The surface covered by the binder is a mixed one: a greasy patch of aromatic and aliphatic side chains, flanked by acidic residues on a helix, a strand and a loop. The target is a plasmid stabilization system protein from Bacteroidota, possibly a single domain of it, and the binder is a nanobody. Both the structures and the changes in binding described here were computed by prediction models; none was measured in the laboratory.

Target sequence: MKSFTVAFSPFALDDIEQAVDYYNQLQPGMGKRFSQQVYLSFTAIKRNPFFATVRYDNIRCAQVKKFPYLVHYHIDESQGIVTIIAVYSTHRSPFR

Starting nanobody: EVQLVESGGGLVQAGGSLRLSCVASGITRGSNFRAWYRQPPGNERDWVATIFRDRTKYADSVKGRFTVSRDNAKNTLYLQMNSLEPEDTATYYCWDLGNKIWGQGTLVTVSS

Residues are numbered sequentially along each chain as shown, not by an antibody scheme. In the starting model, F33 (CDR1), T50 and F52 (CDR2) and L97 (CDR3) of the nanobody covered the greasy patch, which includes target residues F11, I59, I85 and Y88. Framework residue W47 packed on target P10. Around this core, binder R55 paired with target D15, K57 with D14 and K100 with D76. Binder N32 hydrogen-bonded to target D57, while the R53 side chain hydrogen-bonded to the backbone of P94 and lay against F95. This was the first working design.

## Round 1: G98->K

The CDR3 mutation G98->K was predicted to leave affinity about unchanged, and the working design was kept. G98 had only grazed target N58 and H74. The lysine packed on target D57, a plausible neighbor for a positive charge, but no salt bridge was modelled, which may be why the new contact brought no net gain.

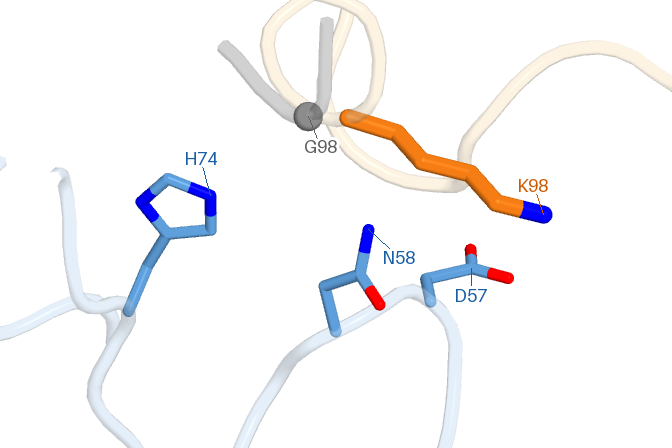
Close-up of G98->K with target residues D57, N58 and H74; the old side chain is gray, the new one orange and the target blue. Dashes in these pictures mark polar contacts in a single prediction; the text follows the consensus of the predictions, so the two can differ.

## Round 2: S31->F and R53->N

Mutations S31->F in CDR1 and R53->N in CDR2 were tested together, and the pair was predicted to bind more weakly than the working design, which stayed in place. S31 had made only slight contact with target D57, whereas R53 had held the backbone of P94 and packed on F95. Neither new side chain was placed reliably. Asparagine is shorter than arginine and may not have spanned the same distance, but the two effects cannot be separated.

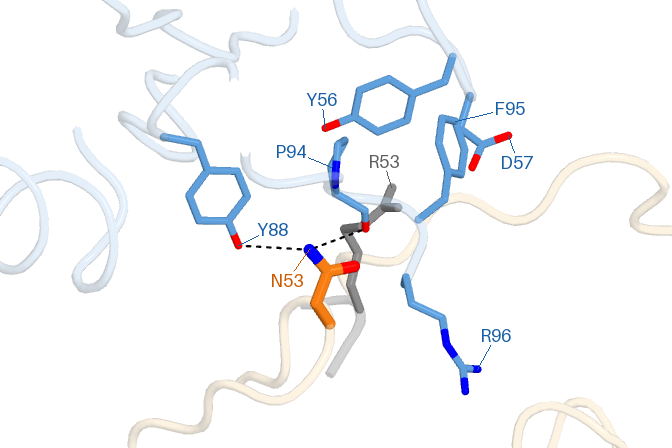
Close-up of R53->N with target residues Y56, D57, Y88, P94, F95 and R96.

## Round 3: L97->F

L97->F, a single mutation in CDR3, underperformed the working design in silico and was not carried forward. L97 had packed on target H74 and I85. The model gave no dependable position for the phenylalanine; its bulkier, flat ring may have fitted poorly where leucine had sat.

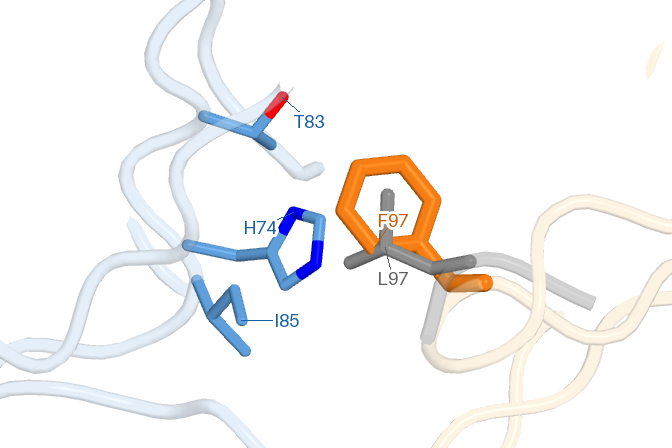
Close-up of L97->F with target residues H74, T83 and I85.

## Round 4: D54->R, L97->A and G98->Q

This round combined D54->R in CDR2 with L97->A and G98->Q in CDR3. The triple mutant was expected to have reduced affinity, so the working design stood. D54 had no steady contact with the target and G98 had little, while L97 packed on H74 and I85. Alanine offers much less greasy surface than leucine, a possible contributor to the loss. With all three new side chains uncertainly placed, however, the blame cannot be assigned.

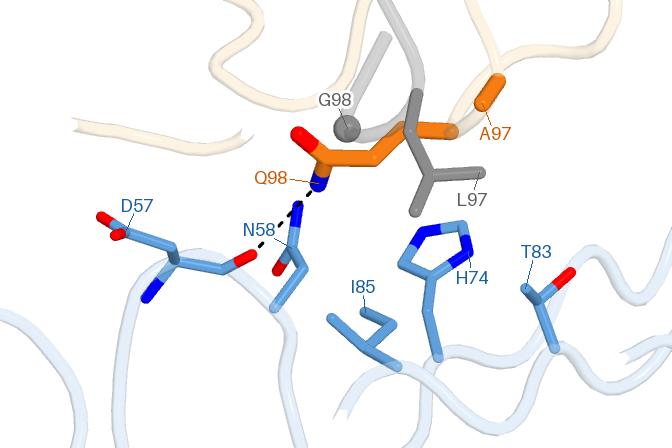
Close-up of L97->A and G98->Q with target residues D57, N58, H74, T83 and I85.

## Round 5: R53->K, R55->Q and T56->S

Three neighboring CDR2 mutations, R53->K, R55->Q and T56->S, gave a predicted loss of affinity and were dropped. In the working design R53 gripped the backbone of target P94 and packed on F95. R55 packed on F11 and Y88, hydrogen-bonded to Y88 and formed a salt bridge with D15; T56 merely brushed F11. Glutamine is uncharged and cannot replace the salt bridge, which may have contributed, although no replacement was modelled with confidence.

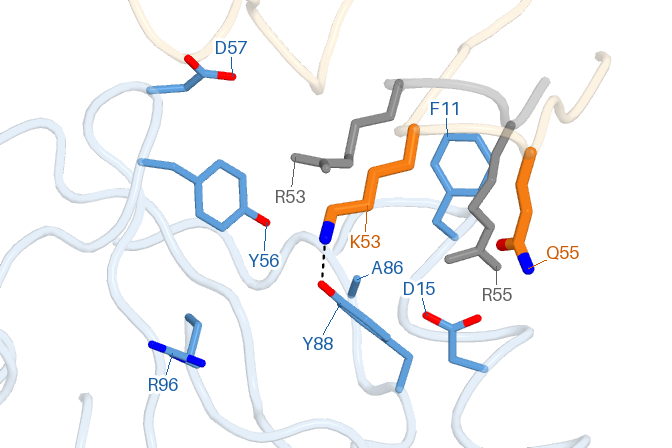
Close-up of R53->K and R55->Q with target residues F11, D15, Y56, D57, A86, Y88 and R96.

## Round 6: F52->L, R55->Q and T56->D

F52->L, R55->Q and T56->D, all in CDR2, were predicted to bind more weakly as a set, leaving the working design unchanged. F52 had packed on target F11, I59, I85 and Y88, making it a broad greasy contact. Leucine is still greasy but lacks the aromatic ring, and glutamine again removed the charge facing D15. Either change could have hurt; the uncertain poses do not say which did.

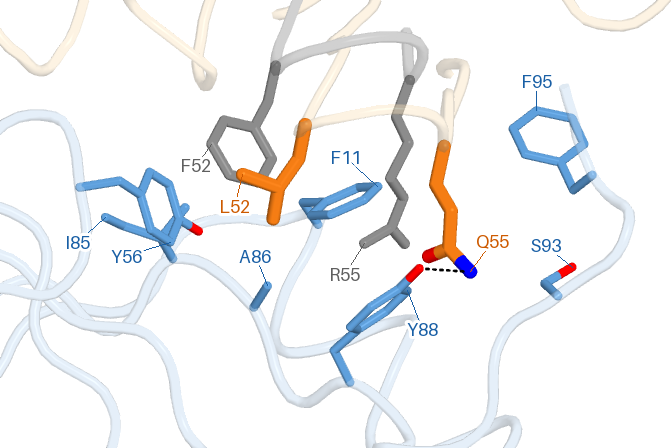
Close-up of F52->L and R55->Q with target residues F11, Y56, I85, A86, Y88, S93 and F95.

## Round 7: G30->Q, K57->I and G98->D

One mutation was made in each loop: G30->Q in CDR1, K57->I in CDR2 and G98->D in CDR3. Together they were expected to reduce affinity, and none was retained. G30 and G98 had made only marginal contacts, but K57 packed on target P10 and F11 and formed a salt bridge with D14. Isoleucine could not keep that charge pairing, a likely but unproven part of the loss, since the new side chains had no settled positions.

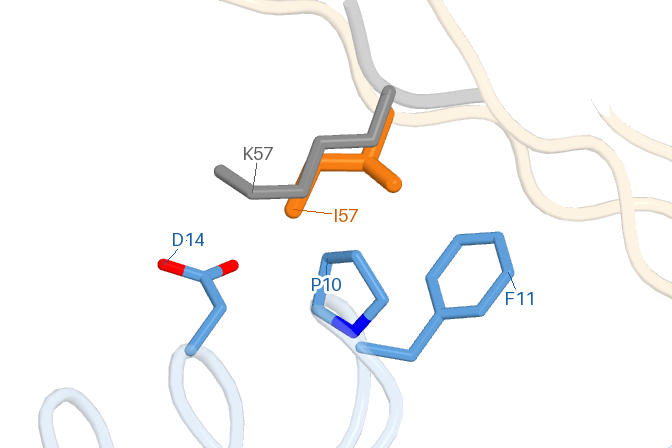
Close-up of K57->I with target residues P10, F11 and D14.

## Round 8: T56->D

Tested alone, T56->D was predicted to be neutral, so the working design did not change. Both threonine and aspartate only skimmed target F11, and binder F52 gained packing on Y56. A side chain so lightly engaged probably has little influence, which makes this mutation an unlikely sole cause of the loss in round 6.

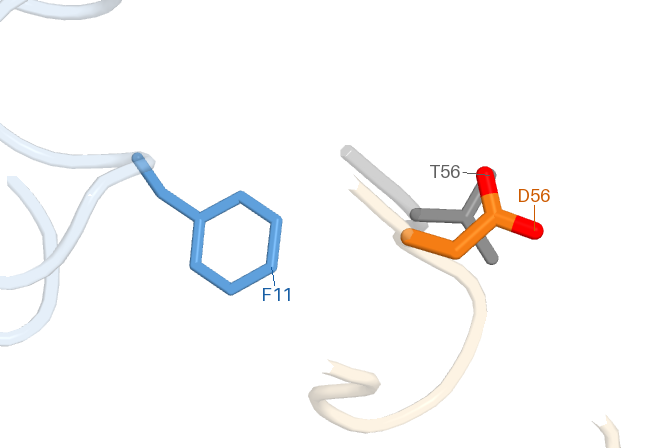
Close-up of T56->D with target residue F11.

## Round 9: F33->Y and T56->V

F33->Y in CDR1 and T56->V in CDR2 outperformed the working design in silico, and both were carried forward. Y33 still packed on target S9 and I85 but no longer on F11. V56 touched F11 as lightly as threonine had, while binder T50 gained packing on P10. These small rearrangements do not clearly account for the gain, and credit cannot be divided between the two mutations.

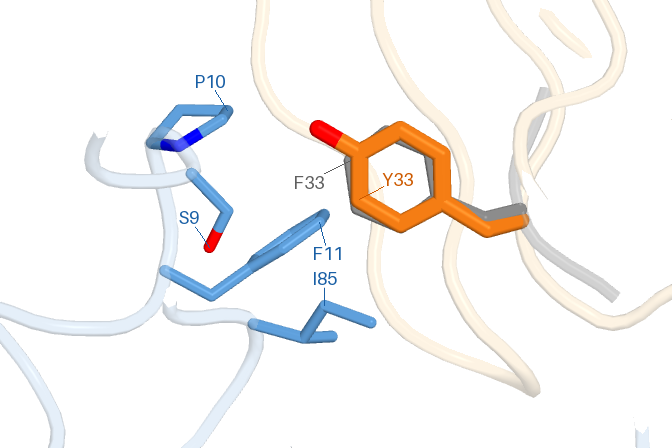
Close-up of F33->Y with target residues S9, P10, F11 and I85.

## Round 10: R53->K and R55->Y

The CDR2 pair R53->K and R55->Y caused a large predicted loss, and the working design from round 9 remained. There, R53 hydrogen-bonded to the backbone of target P94 and packed on that residue. R55 packed on F11, bonded to Y88 and paired with D15, despite the nearby like charge of R92. Tyrosine cannot supply the positive charge facing D15, which probably mattered, but neither replacement had a trustworthy pose.

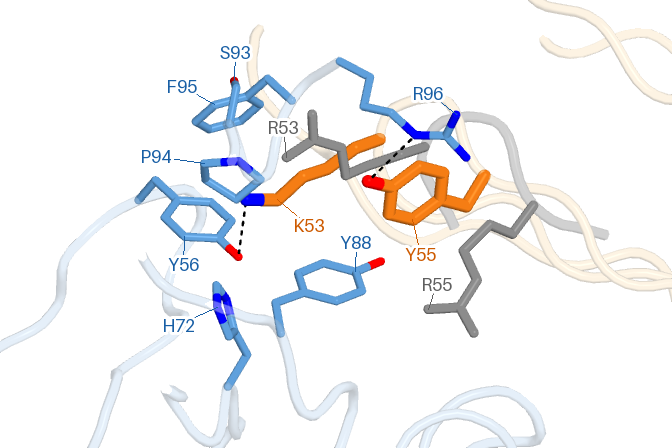
Close-up of R53->K and R55->Y with target residues Y56, H72, Y88, S93, P94, F95 and R96.

## Round 11: G30->I and G98->K

With G30->I in CDR1 and G98->K in CDR3, predicted affinity was essentially level, and neither mutation was adopted. G30 had brushed target D57; I30 had no steady contact. K98 packed on D57 and kept the backbone hydrogen bond to N58 that G98 already made. Elsewhere, binder N32 gained a backbone hydrogen bond to D57, Y33 packed on F11 and R53 hydrogen-bonded to Y56. Why these additions brought no net benefit is not evident from the contacts.

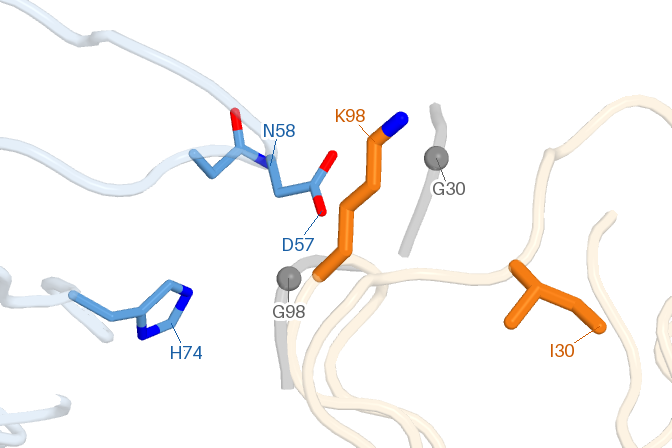
Close-up of G30->I and G98->K with target residues D57, N58 and H74.

## Round 12: G30->N, N32->D and R55->L

G30->N and N32->D in CDR1, combined with R55->L in CDR2, were predicted to bind far more weakly, and the working design was retained. N32 had hydrogen-bonded to target D57, and R55 had paired with D15. The mutations placed an acidic residue where it would face acidic D57 and removed the charge opposite D15. Both are plausible causes, though no confident pose supports a choice between them.

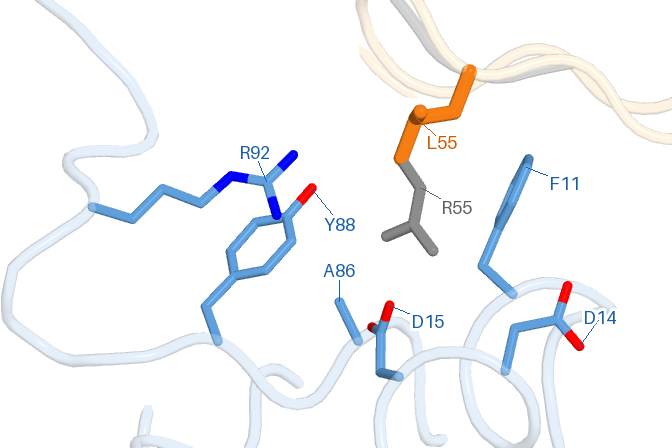
Close-up of R55->L, laid onto the earlier design's pose, with target residues F11, D14, D15, A86, Y88 and R92.

## Round 13: G98->K

G98->K, now alone in the round 9 background, again produced no appreciable predicted change and was not kept. This time K98 formed a salt bridge with target D57 as well as packing on it, and retained the backbone hydrogen bond to N58. Binder N32 also gained a backbone hydrogen bond to D57. An exposed salt bridge often adds little net affinity, which may explain the tie.

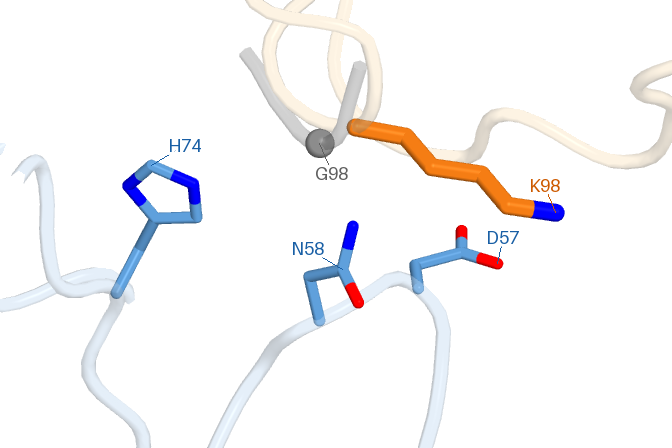
Close-up of G98->K with target residues D57, N58 and H74.

## Round 14: N32->Y, R53->F and G98->K

N32->Y in CDR1, R53->F in CDR2 and G98->K in CDR3 were predicted to bind more tightly together, and all three entered the working design. Y32 packed on target Y56, D57 and F95 and made a backbone hydrogen bond to D57. F53 gave up arginine's hydrogen bond to P94 but packed on Y56, P94 and F95. K98 kept its salt bridge with D57. The added aromatic surface beside Y56 and F95 is a reasonable explanation. Since G98->K alone had been neutral, the gain probably depended on one or both of the other mutations.

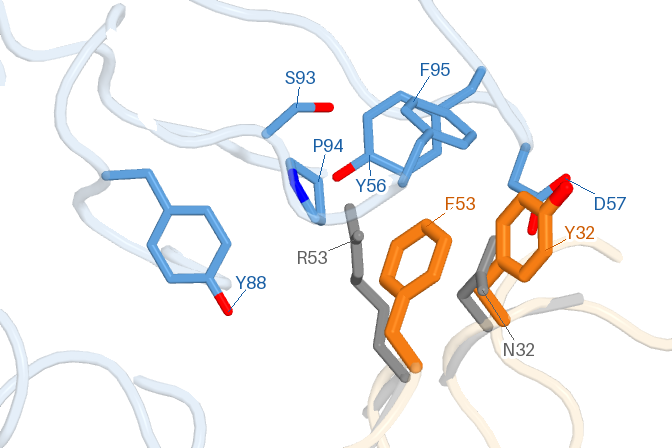
Close-up of N32->Y and R53->F with target residues Y56, D57, Y88, S93, P94 and F95.

## Round 15: L97->V

The single CDR3 mutation L97->V was expected to reduce affinity greatly, and L97 was kept. Valine still packed on target I59 and H74 but lost I85. Nearby, K98 lost both its salt bridge with D57 and its backbone hydrogen bond to N58. New contacts from binder S31, W95 and K100 did not compensate. The shorter side chain probably filled the greasy patch less well and let the loop shift.

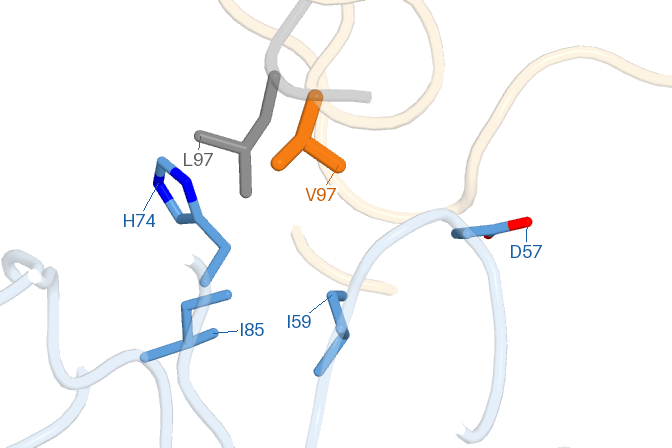
Close-up of L97->V with target residues D57, I59, H74 and I85.

## Round 16: K100->S

K100->S in CDR3 gave a predicted gain in affinity and was carried forward. K100 had packed on target H74 and D76 and formed a salt bridge with D76; S100 barely reached either residue. Packing of binder F52 on A86 and of L97 on I59 also disappeared. The listed contacts therefore do not explain the improvement. They suggest only that this salt bridge was dispensable.

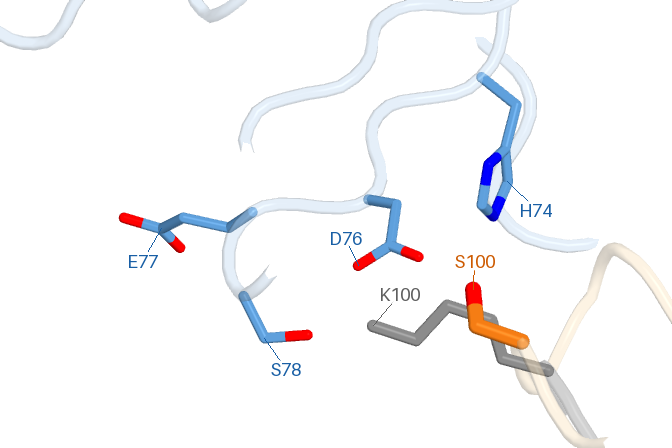
Close-up of K100->S with target residues H74, D76, E77 and S78.

## Round 17: T50->W

T50->W, a single CDR2 mutation, was predicted to bind much more weakly, so T50 stayed. The tryptophan kept threonine's packing on target P10 and F11 and added S9, while Y33 gained D57 and I59. In exchange, Y32 lost its backbone hydrogen bond to D57 and its packing on D57 and F95. The much larger side chain may have displaced CDR1 from its favorable position.

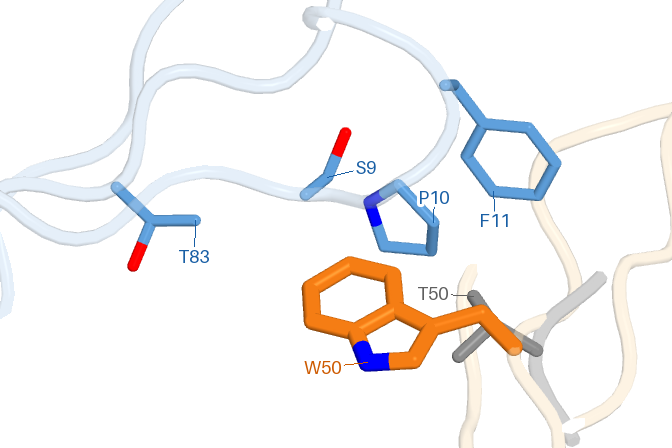
Close-up of T50->W with target residues S9, P10, F11 and T83.

## The best design

The best design was the one reached in round 16, carrying N32->Y, F33->Y, R53->F, T56->V, G98->K and K100->S. It was predicted to bind far more tightly than the starting nanobody, through a confidently modelled interface.

Final nanobody: EVQLVESGGGLVQAGGSLRLSCVASGITRGSYYRAWYRQPPGNERDWVATIFFDRVKYADSVKGRFTVSRDNAKNTLYLQMNSLEPEDTATYYCWDLKNSIWGQGTLVTVSS

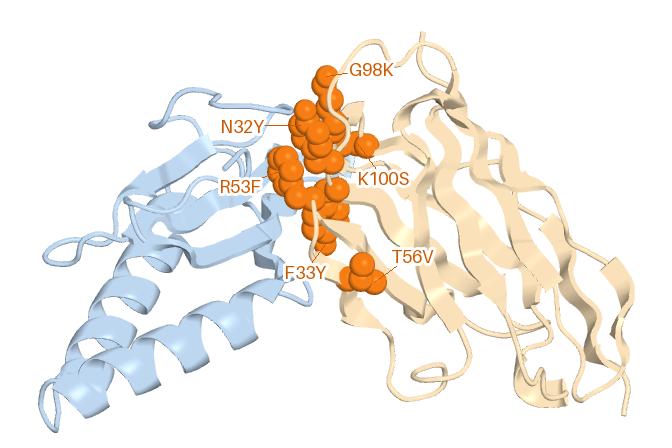
The whole final complex, with the target pale blue, the binder pale orange and the side chains that differ from the start shown as orange spheres.

## What this target wants from a binder

The predictions favor a greasy center with charges at its edge. Position 97 calls for leucine: phenylalanine and valine each lost when tested alone, and alanine lost in combination. Position 50 favors a small residue such as threonine, since tryptophan cost much despite adding contact. F52 covers target F11, I85 and Y88, and its one replacement, leucine, appeared only in a losing set.

Arginine at 55 and lysine at 57 suit target D15 and D14. Every set that removed either charge lost, although neither position was tested alone. Near target D57, Y56 and F95, the predictions favor aromatic residues at 32 and 53, with the reservation that Y32 and F53 arrived together. An acidic residue at 32 is best avoided, on suggestive evidence only.

Lysine at 98 is compatible with D57 but neutral by itself. Position 56 tolerates change, and tyrosine at 33 is acceptable, its separate value unknown. At position 100, serine is favored over lysine even though it loses a salt bridge, a reminder that more contacts do not always mean tighter predicted binding.